The target is a polyketide cyclase from a Paracoccaceae bacterium.

Target sequence: MPIEIQANVSAPVDKVWEYYTNPEHIVYWNFAADDWECTRAKSNLVPGGRFIYHMAAKDKSMGFDFEGAFTVIEANKHLAYKLDDDRNVQVLFCPQNNSKTAVKITFDPDSAHDDEFQRLGWQSILNNFKKYAEAKICD

Starting minibinder: SRRERLKRRAARFVERFAERHGLSEEERRIALRVLYDVVEEVSKGRPVSGSVFMFISQIAAVNPRLSRLLITLVREFLEDVREELAR

Predicted complex (target, then binder):
């Protein structure tokens, strides 16, 4: 069944939205482990628009595309998309105050593989996002 | 069937790979599931699914050594069965 993860980000919701949805930021946080990286990101941020993010091991031994289409875009509130294998993802942006935002992600796991590795991988990416956003807001 | 032959090859390949690299029983089961997913696509003439690589990358969050071993496993298996896949 769907898996939920979250992070509390010390940044205003409009900045959290920008850093989460803008490909120029996405390449800096969208990886599950330090020995992986996101080398390219493209998106058309409209309902039905497509995205493609390329993840690769830093030693160049492996790479794959994370791709799909947006289904809901409510700026600063709600992003949803469907992966090309029909798995749904929902991202909620909940301002806690003027400087803090809770980000909650609900996703359909790949049923072929253990849920716990998937949860930890998605949570690790979200934690990287939190770290990036908090550092970026201090620039 | 091609699929069943490749699954049997995958099982034997994992057995040898696990002995060579000292994989635990849990790691062996993960490795076998990964290769079964590889076989599912390549037996139909399709490339390895991106979802397999995504899963391997997610393992890296908690077990980087296993994640790198799984990358090696997939690459070595595909080379091992290269001739059969070319038919």

All structures and binding outcomes here are computed predictions, not measurements.

## Position 26

Problem: The first variant changes the binder's glutamate 26 to phenylalanine. Glu26, in helix 2, has no steady contact with the target. Would this variant be predicted to bind less well than the starting design?

Solution: Yes, less well. Phe26 reaches target Phe117, but contacts shift elsewhere: some form, while others disappear, including binder Arg68's salt bridge to target Asp35. That rearrangement may cost more than the ring adds.

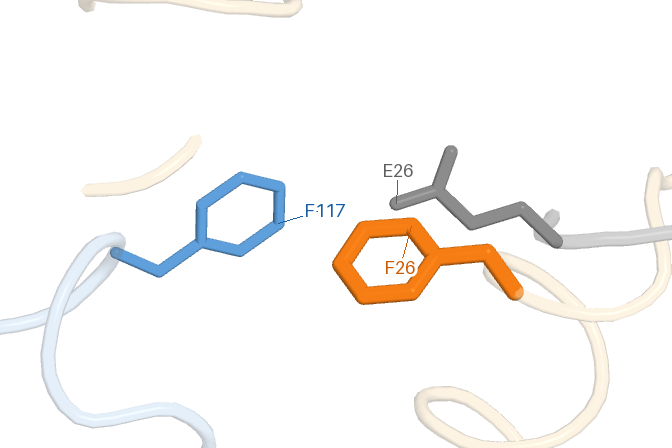
Glutamate 26 to phenylalanine beside target Phe117, with the old side chain gray, the new one orange and the target blue. These views use one predicted model apiece and draw its polar contacts as dashes; only those that persist from model to model count as bonds in the text.

## Position 61

Problem: Binder Ala61, in helix 3, rests against target Ala32. Does changing alanine 61 to leucine give a variant that outperforms the start in predicted binding?

Solution: No, it underperforms by a wide margin. Leu61 touches target Ala33, Leu120 and Ser124, while binder Val62 loses Leu120. The spot is probably too tight for leucine.

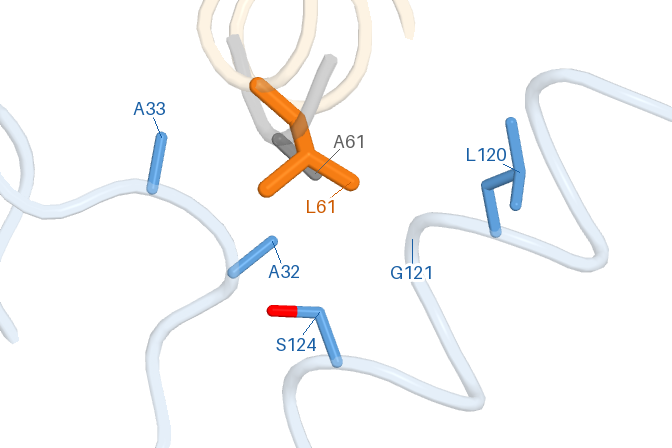
Alanine 61 to leucine, with target Ala32, Ala33, Leu120 and Ser124.

## Position 58

Problem: Binder Gln58, in helix 3, lies against target Gln118 and Gly121. Is glutamine 58 to histidine a predicted improvement over the start?

Solution: No, it's on par. His58 keeps Gly121 and trades Gln118 for target Trp122, which binder Met54 stops touching. The gains and losses seem to cancel.

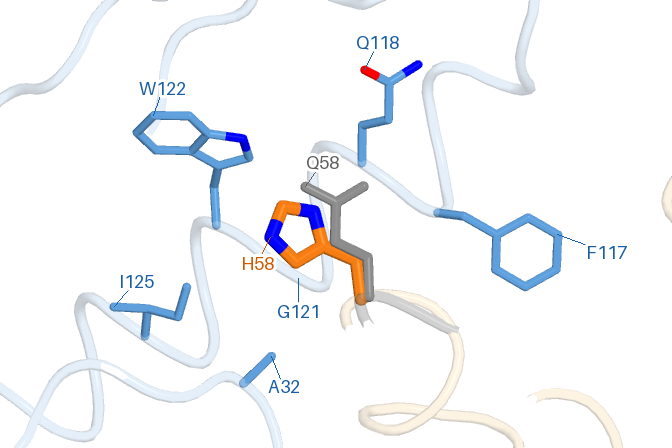
Glutamine 58 to histidine, with target Gln118, Gly121 and Trp122.

## Position 57

Problem: Binder Ser57, in helix 3, touches target Trp36 and Phe64. Would changing serine 57 to methionine be expected to weaken binding relative to the start?

Solution: No, it is predicted to bind better, and becomes the best design so far. Met57 keeps both aromatic contacts and adds target Ala32 and Met55. Its long, flexible side chain likely fills a hydrophobic pocket that serine leaves partly empty.

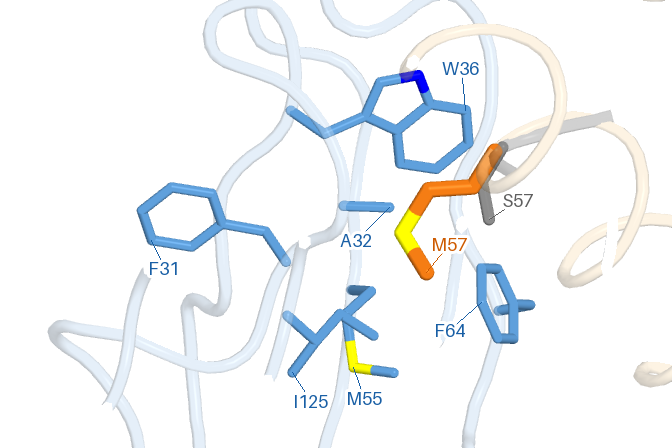
Serine 57 to methionine, with target Ala32, Trp36, Met55 and Phe64.

## Position 26 again

Problem: Binder Glu26 still has no steady partner on the target. Does the glutamate 26 to aspartate variant outperform the best design so far in predicted binding?

Solution: No, they perform alike. Asp26 keeps the negative charge and also makes no lasting contact, so the target probably sees little difference.

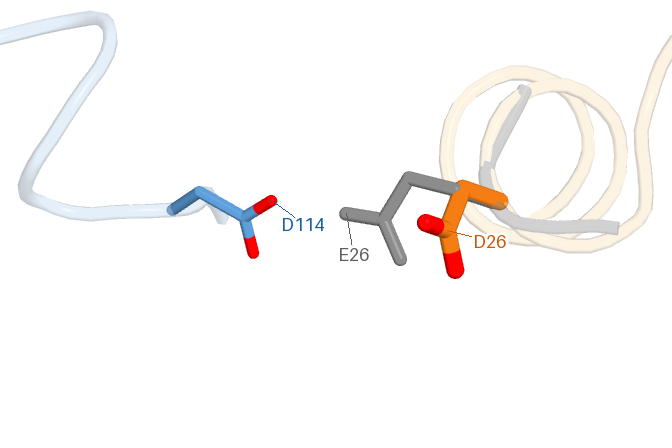
Glutamate 26 to aspartate, with target Asp114.

## Position 57 again

Problem: Binder Met57 nestles among target Ala32, Trp36, Met55 and Phe64. Is methionine 57 to isoleucine a predicted improvement over the best design so far?

Solution: No, it's a large step backward. Ile57 reaches only Trp36 and Phe64, and binder Met54, Ala61 and Arg75 lose contacts too. Hydrophobicity alone seems insufficient: isoleucine branches near the backbone and lacks methionine's reach.

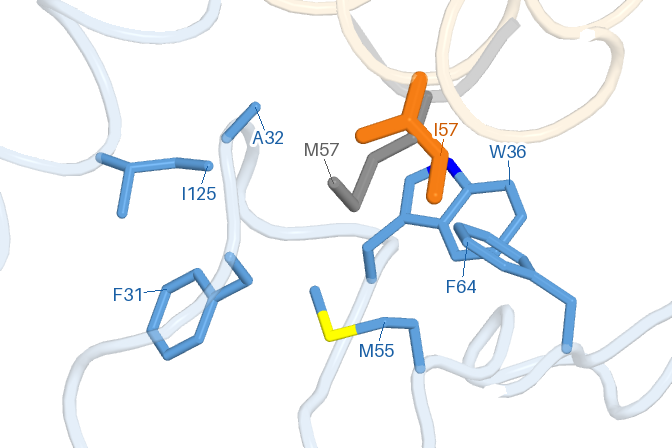
Methionine 57 to isoleucine, with target Ala32, Trp36, Met55 and Phe64.

## Position 64

Problem: Binder Pro64, in helix 4, only grazes target Asp35. Would the proline 64 to lysine variant be predicted to bind less well than the best design so far?

Solution: No, predicted binding improves, and the change is carried forward alongside Met57. Lys64 forms a salt bridge with target Asp34 and lies against Asp35. A positive charge plausibly suits this acidic loop.

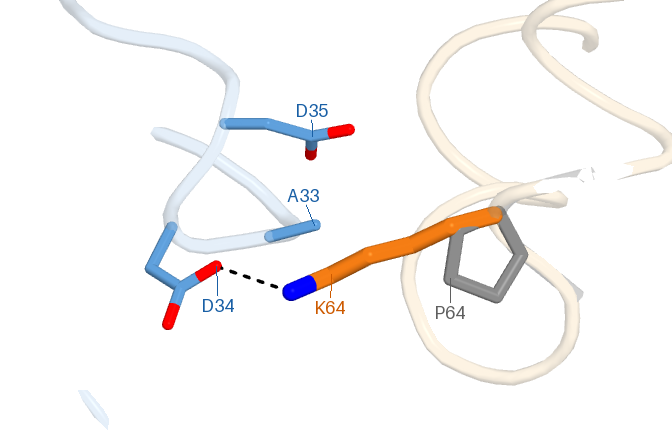
Proline 64 to lysine, with target Ala33, Asp34 and Asp35.

## Position 59

Problem: Binder Ile59, in helix 3, leans on target Phe117. Does the isoleucine 59 to tyrosine variant outperform the best design so far in modelled binding?

Solution: No, it underperforms. Tyr59 still meets Phe117, and binder Ile71 gains target Trp36, but binder Asp37, Met57 and Gln58 lose target His113, Ala32 and Gln118, respectively. The bulky ring may nudge the binder out of place.

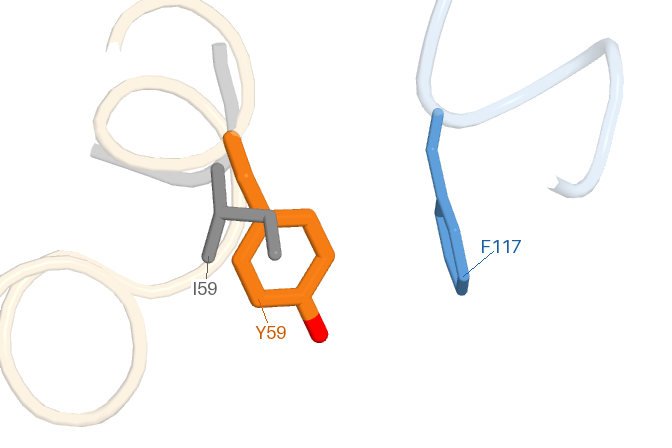
Isoleucine 59 to tyrosine, with target Phe117.

## Position 53

Problem: Binder Phe53, in helix 3, sits against target Met62 and Phe64. Is phenylalanine 53 to arginine a predicted improvement over the best design so far?

Solution: Yes, an improvement, and it joins Met57 and Lys64. Arg53 keeps both contacts and hydrogen-bonds to the backbone of target Gly63, while binder Ile56 gains Met62. Arginine's hydrocarbon stem apparently stands in for the ring, leaving its polar tip free to bond.

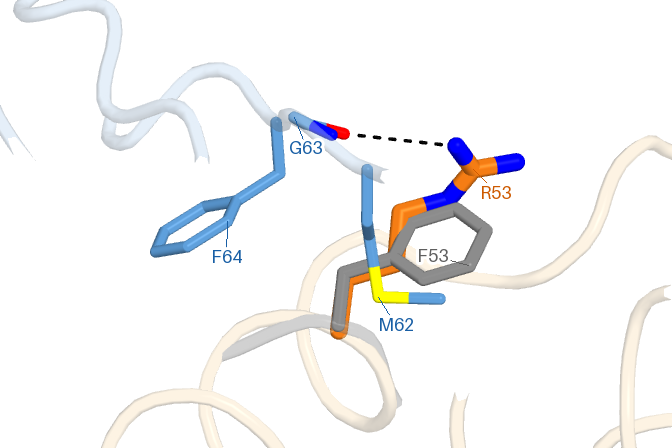
Phenylalanine 53 to arginine, with target Met62, Gly63 and Phe64.

## Position 27

Problem: Binder Glu27, in helix 2, makes no consistent target contact. Would the glutamate 27 to glutamine variant be expected to bind less well than the best design so far?

Solution: No, about as well. Gln27 also stays clear of the target, so the lost charge probably matters little.

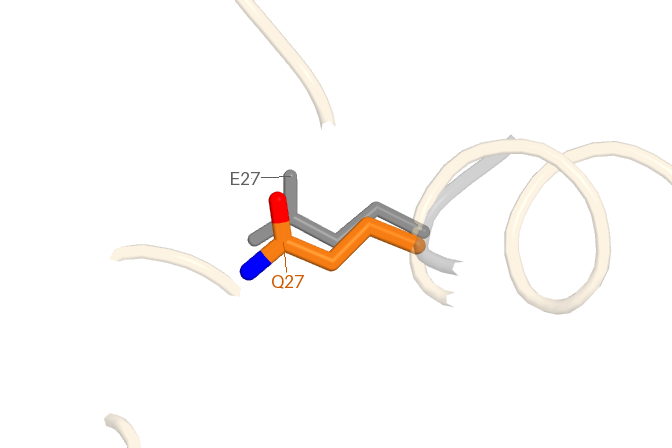
Glutamate 27 to glutamine, with no target residue near enough to draw.

## Position 59 again

Problem: The binder's contact with target Phe117 is revisited by changing isoleucine 59 to valine. Does this variant outperform the best design so far in predicted binding?

Solution: No, they perform alike. Val59 retains Phe117, and binder Ser51 gains a hydrogen bond to target Arg87. The site seems to accept a smaller aliphatic side chain more readily than a large ring.

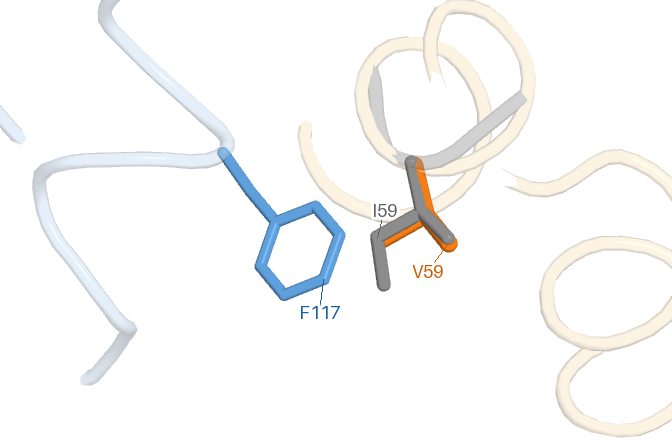
Isoleucine 59 to valine, with target Phe117.

## Position 54

Problem: Binder Met54, in helix 3, touches target Phe64, Phe66 and Trp122. Is methionine 54 to glutamine a predicted improvement over the best design so far?

Solution: No, it's on par. Gln54 keeps both phenylalanines, loses Trp122 and hydrogen-bonds to target Arg87. Binder Asp37 also no longer sits near the like-charged target Asp110. Polar gains may offset the lost packing.

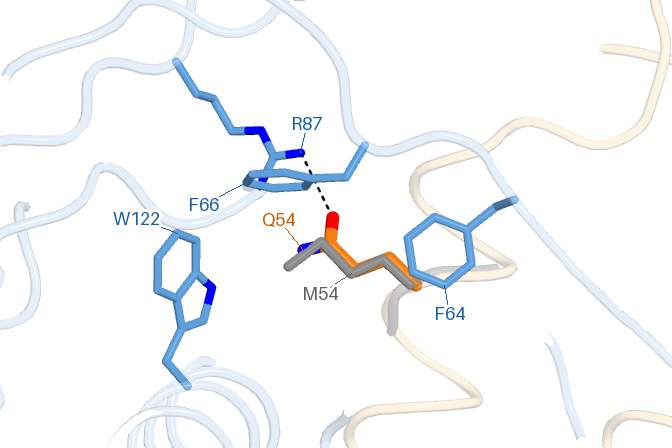
Methionine 54 to glutamine, with target Phe64, Phe66, Arg87 and Trp122.

## Position 50

Problem: Binder Gly50, in helix 3, just brushes target Phe64. Would the glycine 50 to alanine variant be predicted to bind less well than the best design so far?

Solution: No, about as well. Ala50 only skims target Phe64 and Asp65, likely burying too little surface to matter.

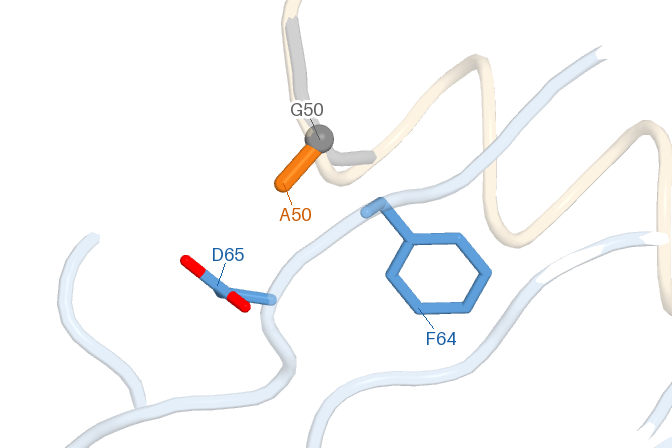
Glycine 50 to alanine, with target Phe64 and Asp65.

## Position 30

Problem: Binder Ile30, in helix 2, presses against target Phe117. Does the isoleucine 30 to valine variant outperform the best design so far in computed binding?

Solution: No, they perform alike. Val30 hardly reaches Phe117, while binder Ser51 gains a hydrogen bond to target Arg87. Binder Phe55, Ile59 and Val62 may cover that ring well enough already.

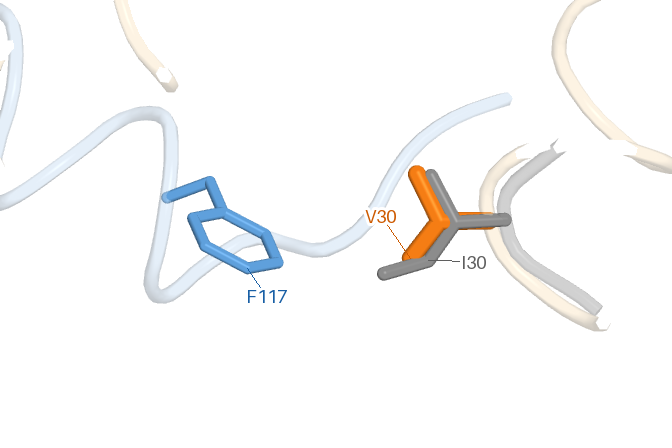
Isoleucine 30 to valine, with target Phe117.

## Position 52

Problem: Binder Val52, in helix 3, makes glancing contact with target His113. Is valine 52 to threonine a predicted improvement over the best design so far?

Solution: No, it's on par. Thr52 touches His113 just as lightly, probably because the two side chains share a shape. Binder Asp37 parts from target Asp110 without evident benefit.

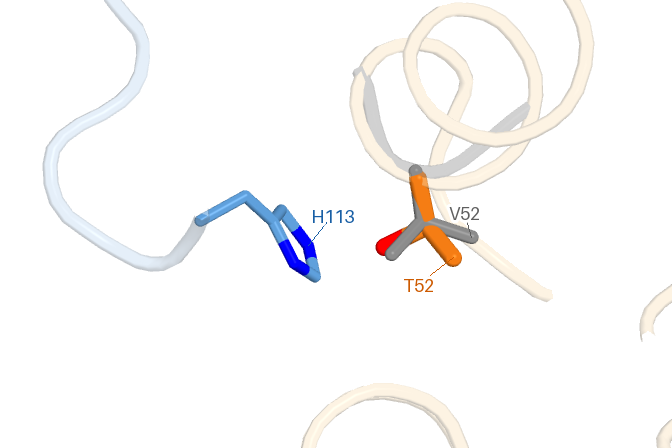
Valine 52 to threonine, with target His113.

## Position 30 again

Problem: Changing the binder's isoleucine 30 to threonine makes a hydrophobic neighbor of target Phe117 polar. Would this variant be expected to bind less well than the best design so far?

Solution: No, about as well. Like valine, Thr30 only grazes Phe117, again suggesting that this contact is dispensable.

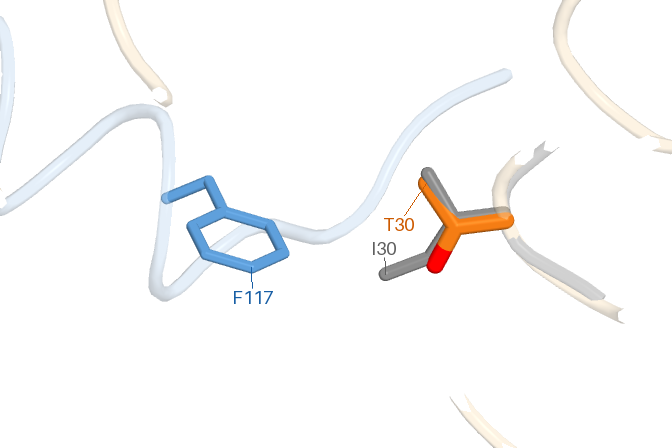
Isoleucine 30 to threonine, with target Phe117.

## Position 33

Problem: Binder Arg33, in helix 2, hydrogen-bonds to the backbone of target Ala112. Does the arginine 33 to glutamate variant outperform the best design so far in predicted binding?

Solution: No, they perform alike. Glu33 merely brushes target Ala112 and His113, and binder Phe55 loses target Gln118. Reduced repulsion between binder Asp37 and target Asp110 may compensate.

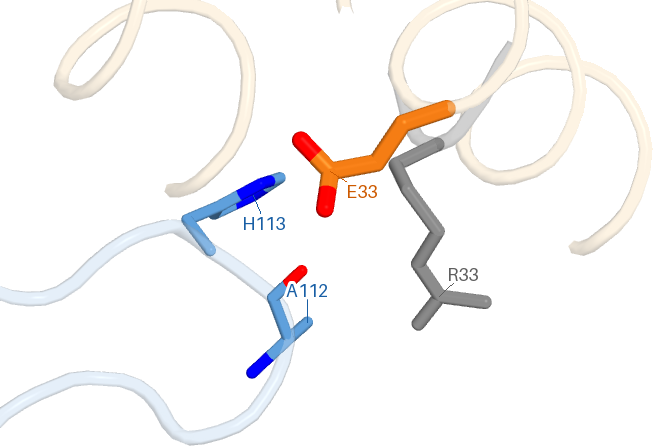
Arginine 33 to glutamate, with target Ala112 and His113.

## Position 68

Problem: Binder Arg68, in helix 4, forms a salt bridge with target Asp35. Is arginine 68 to alanine a predicted improvement over the best design so far?

Solution: No, it's on par, although Ala68 has no lasting target contact. The contacts don't explain why losing the bridge costs so little.

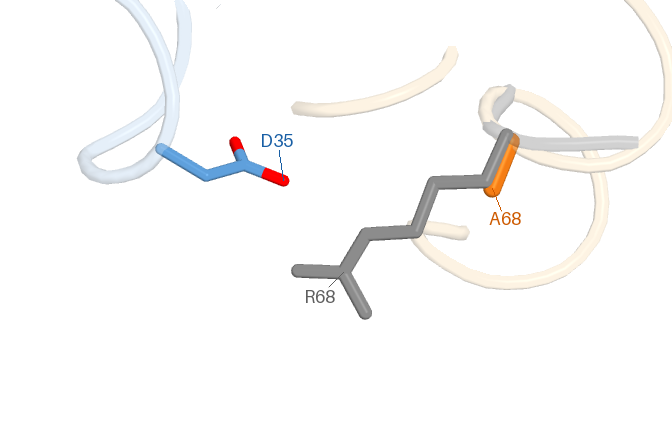
Arginine 68 to alanine, with target Asp35.

## What this target wants

The best design overall combines serine 57 to methionine, proline 64 to lysine and phenylalanine 53 to arginine. It is predicted to bind far better than the start, with a confidently modelled interface.

Final sequence: SRRERLKRRAARFVERFAERHGLSEEERRIALRVLYDVVEEVSKGRPVSGSVRMFIMQIAAVNKRLSRLLITLVREFLEDVREELAR

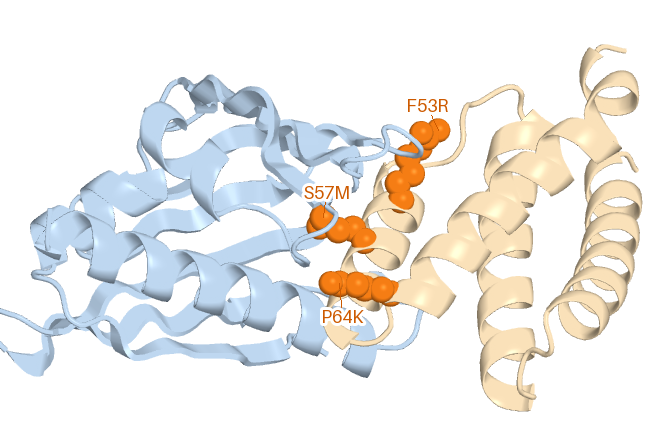
The final complex, with the target pale blue, the binder pale orange and the changed side chains Arg53, Met57 and Lys64 as orange spheres.

The predictions favor an interface carried by binder helix 3. Position 57 does best with a long, unbranched hydrophobic side chain that reaches among target Ala32, Trp36, Met55 and Phe64. Position 53 benefits from one that can both pack and hydrogen-bond to the target's backbone. Binder Met54 meets an aromatic patch but can give way to glutamine, while Phe55, Ile59 and Val62 surround target Phe117. In helix 4, a positive side chain at 64 is favored beside target Asp34 and Asp35.

The same predictions favor keeping binder position 61 small and 59 compact and aliphatic. They argue against leucine at 61, isoleucine at 57, tyrosine at 59 and phenylalanine at 26. The changes tried at 27, 30, 33, 50, 52, 58 and 68 make little predicted difference, even where they remove a hydrogen bond or a salt bridge.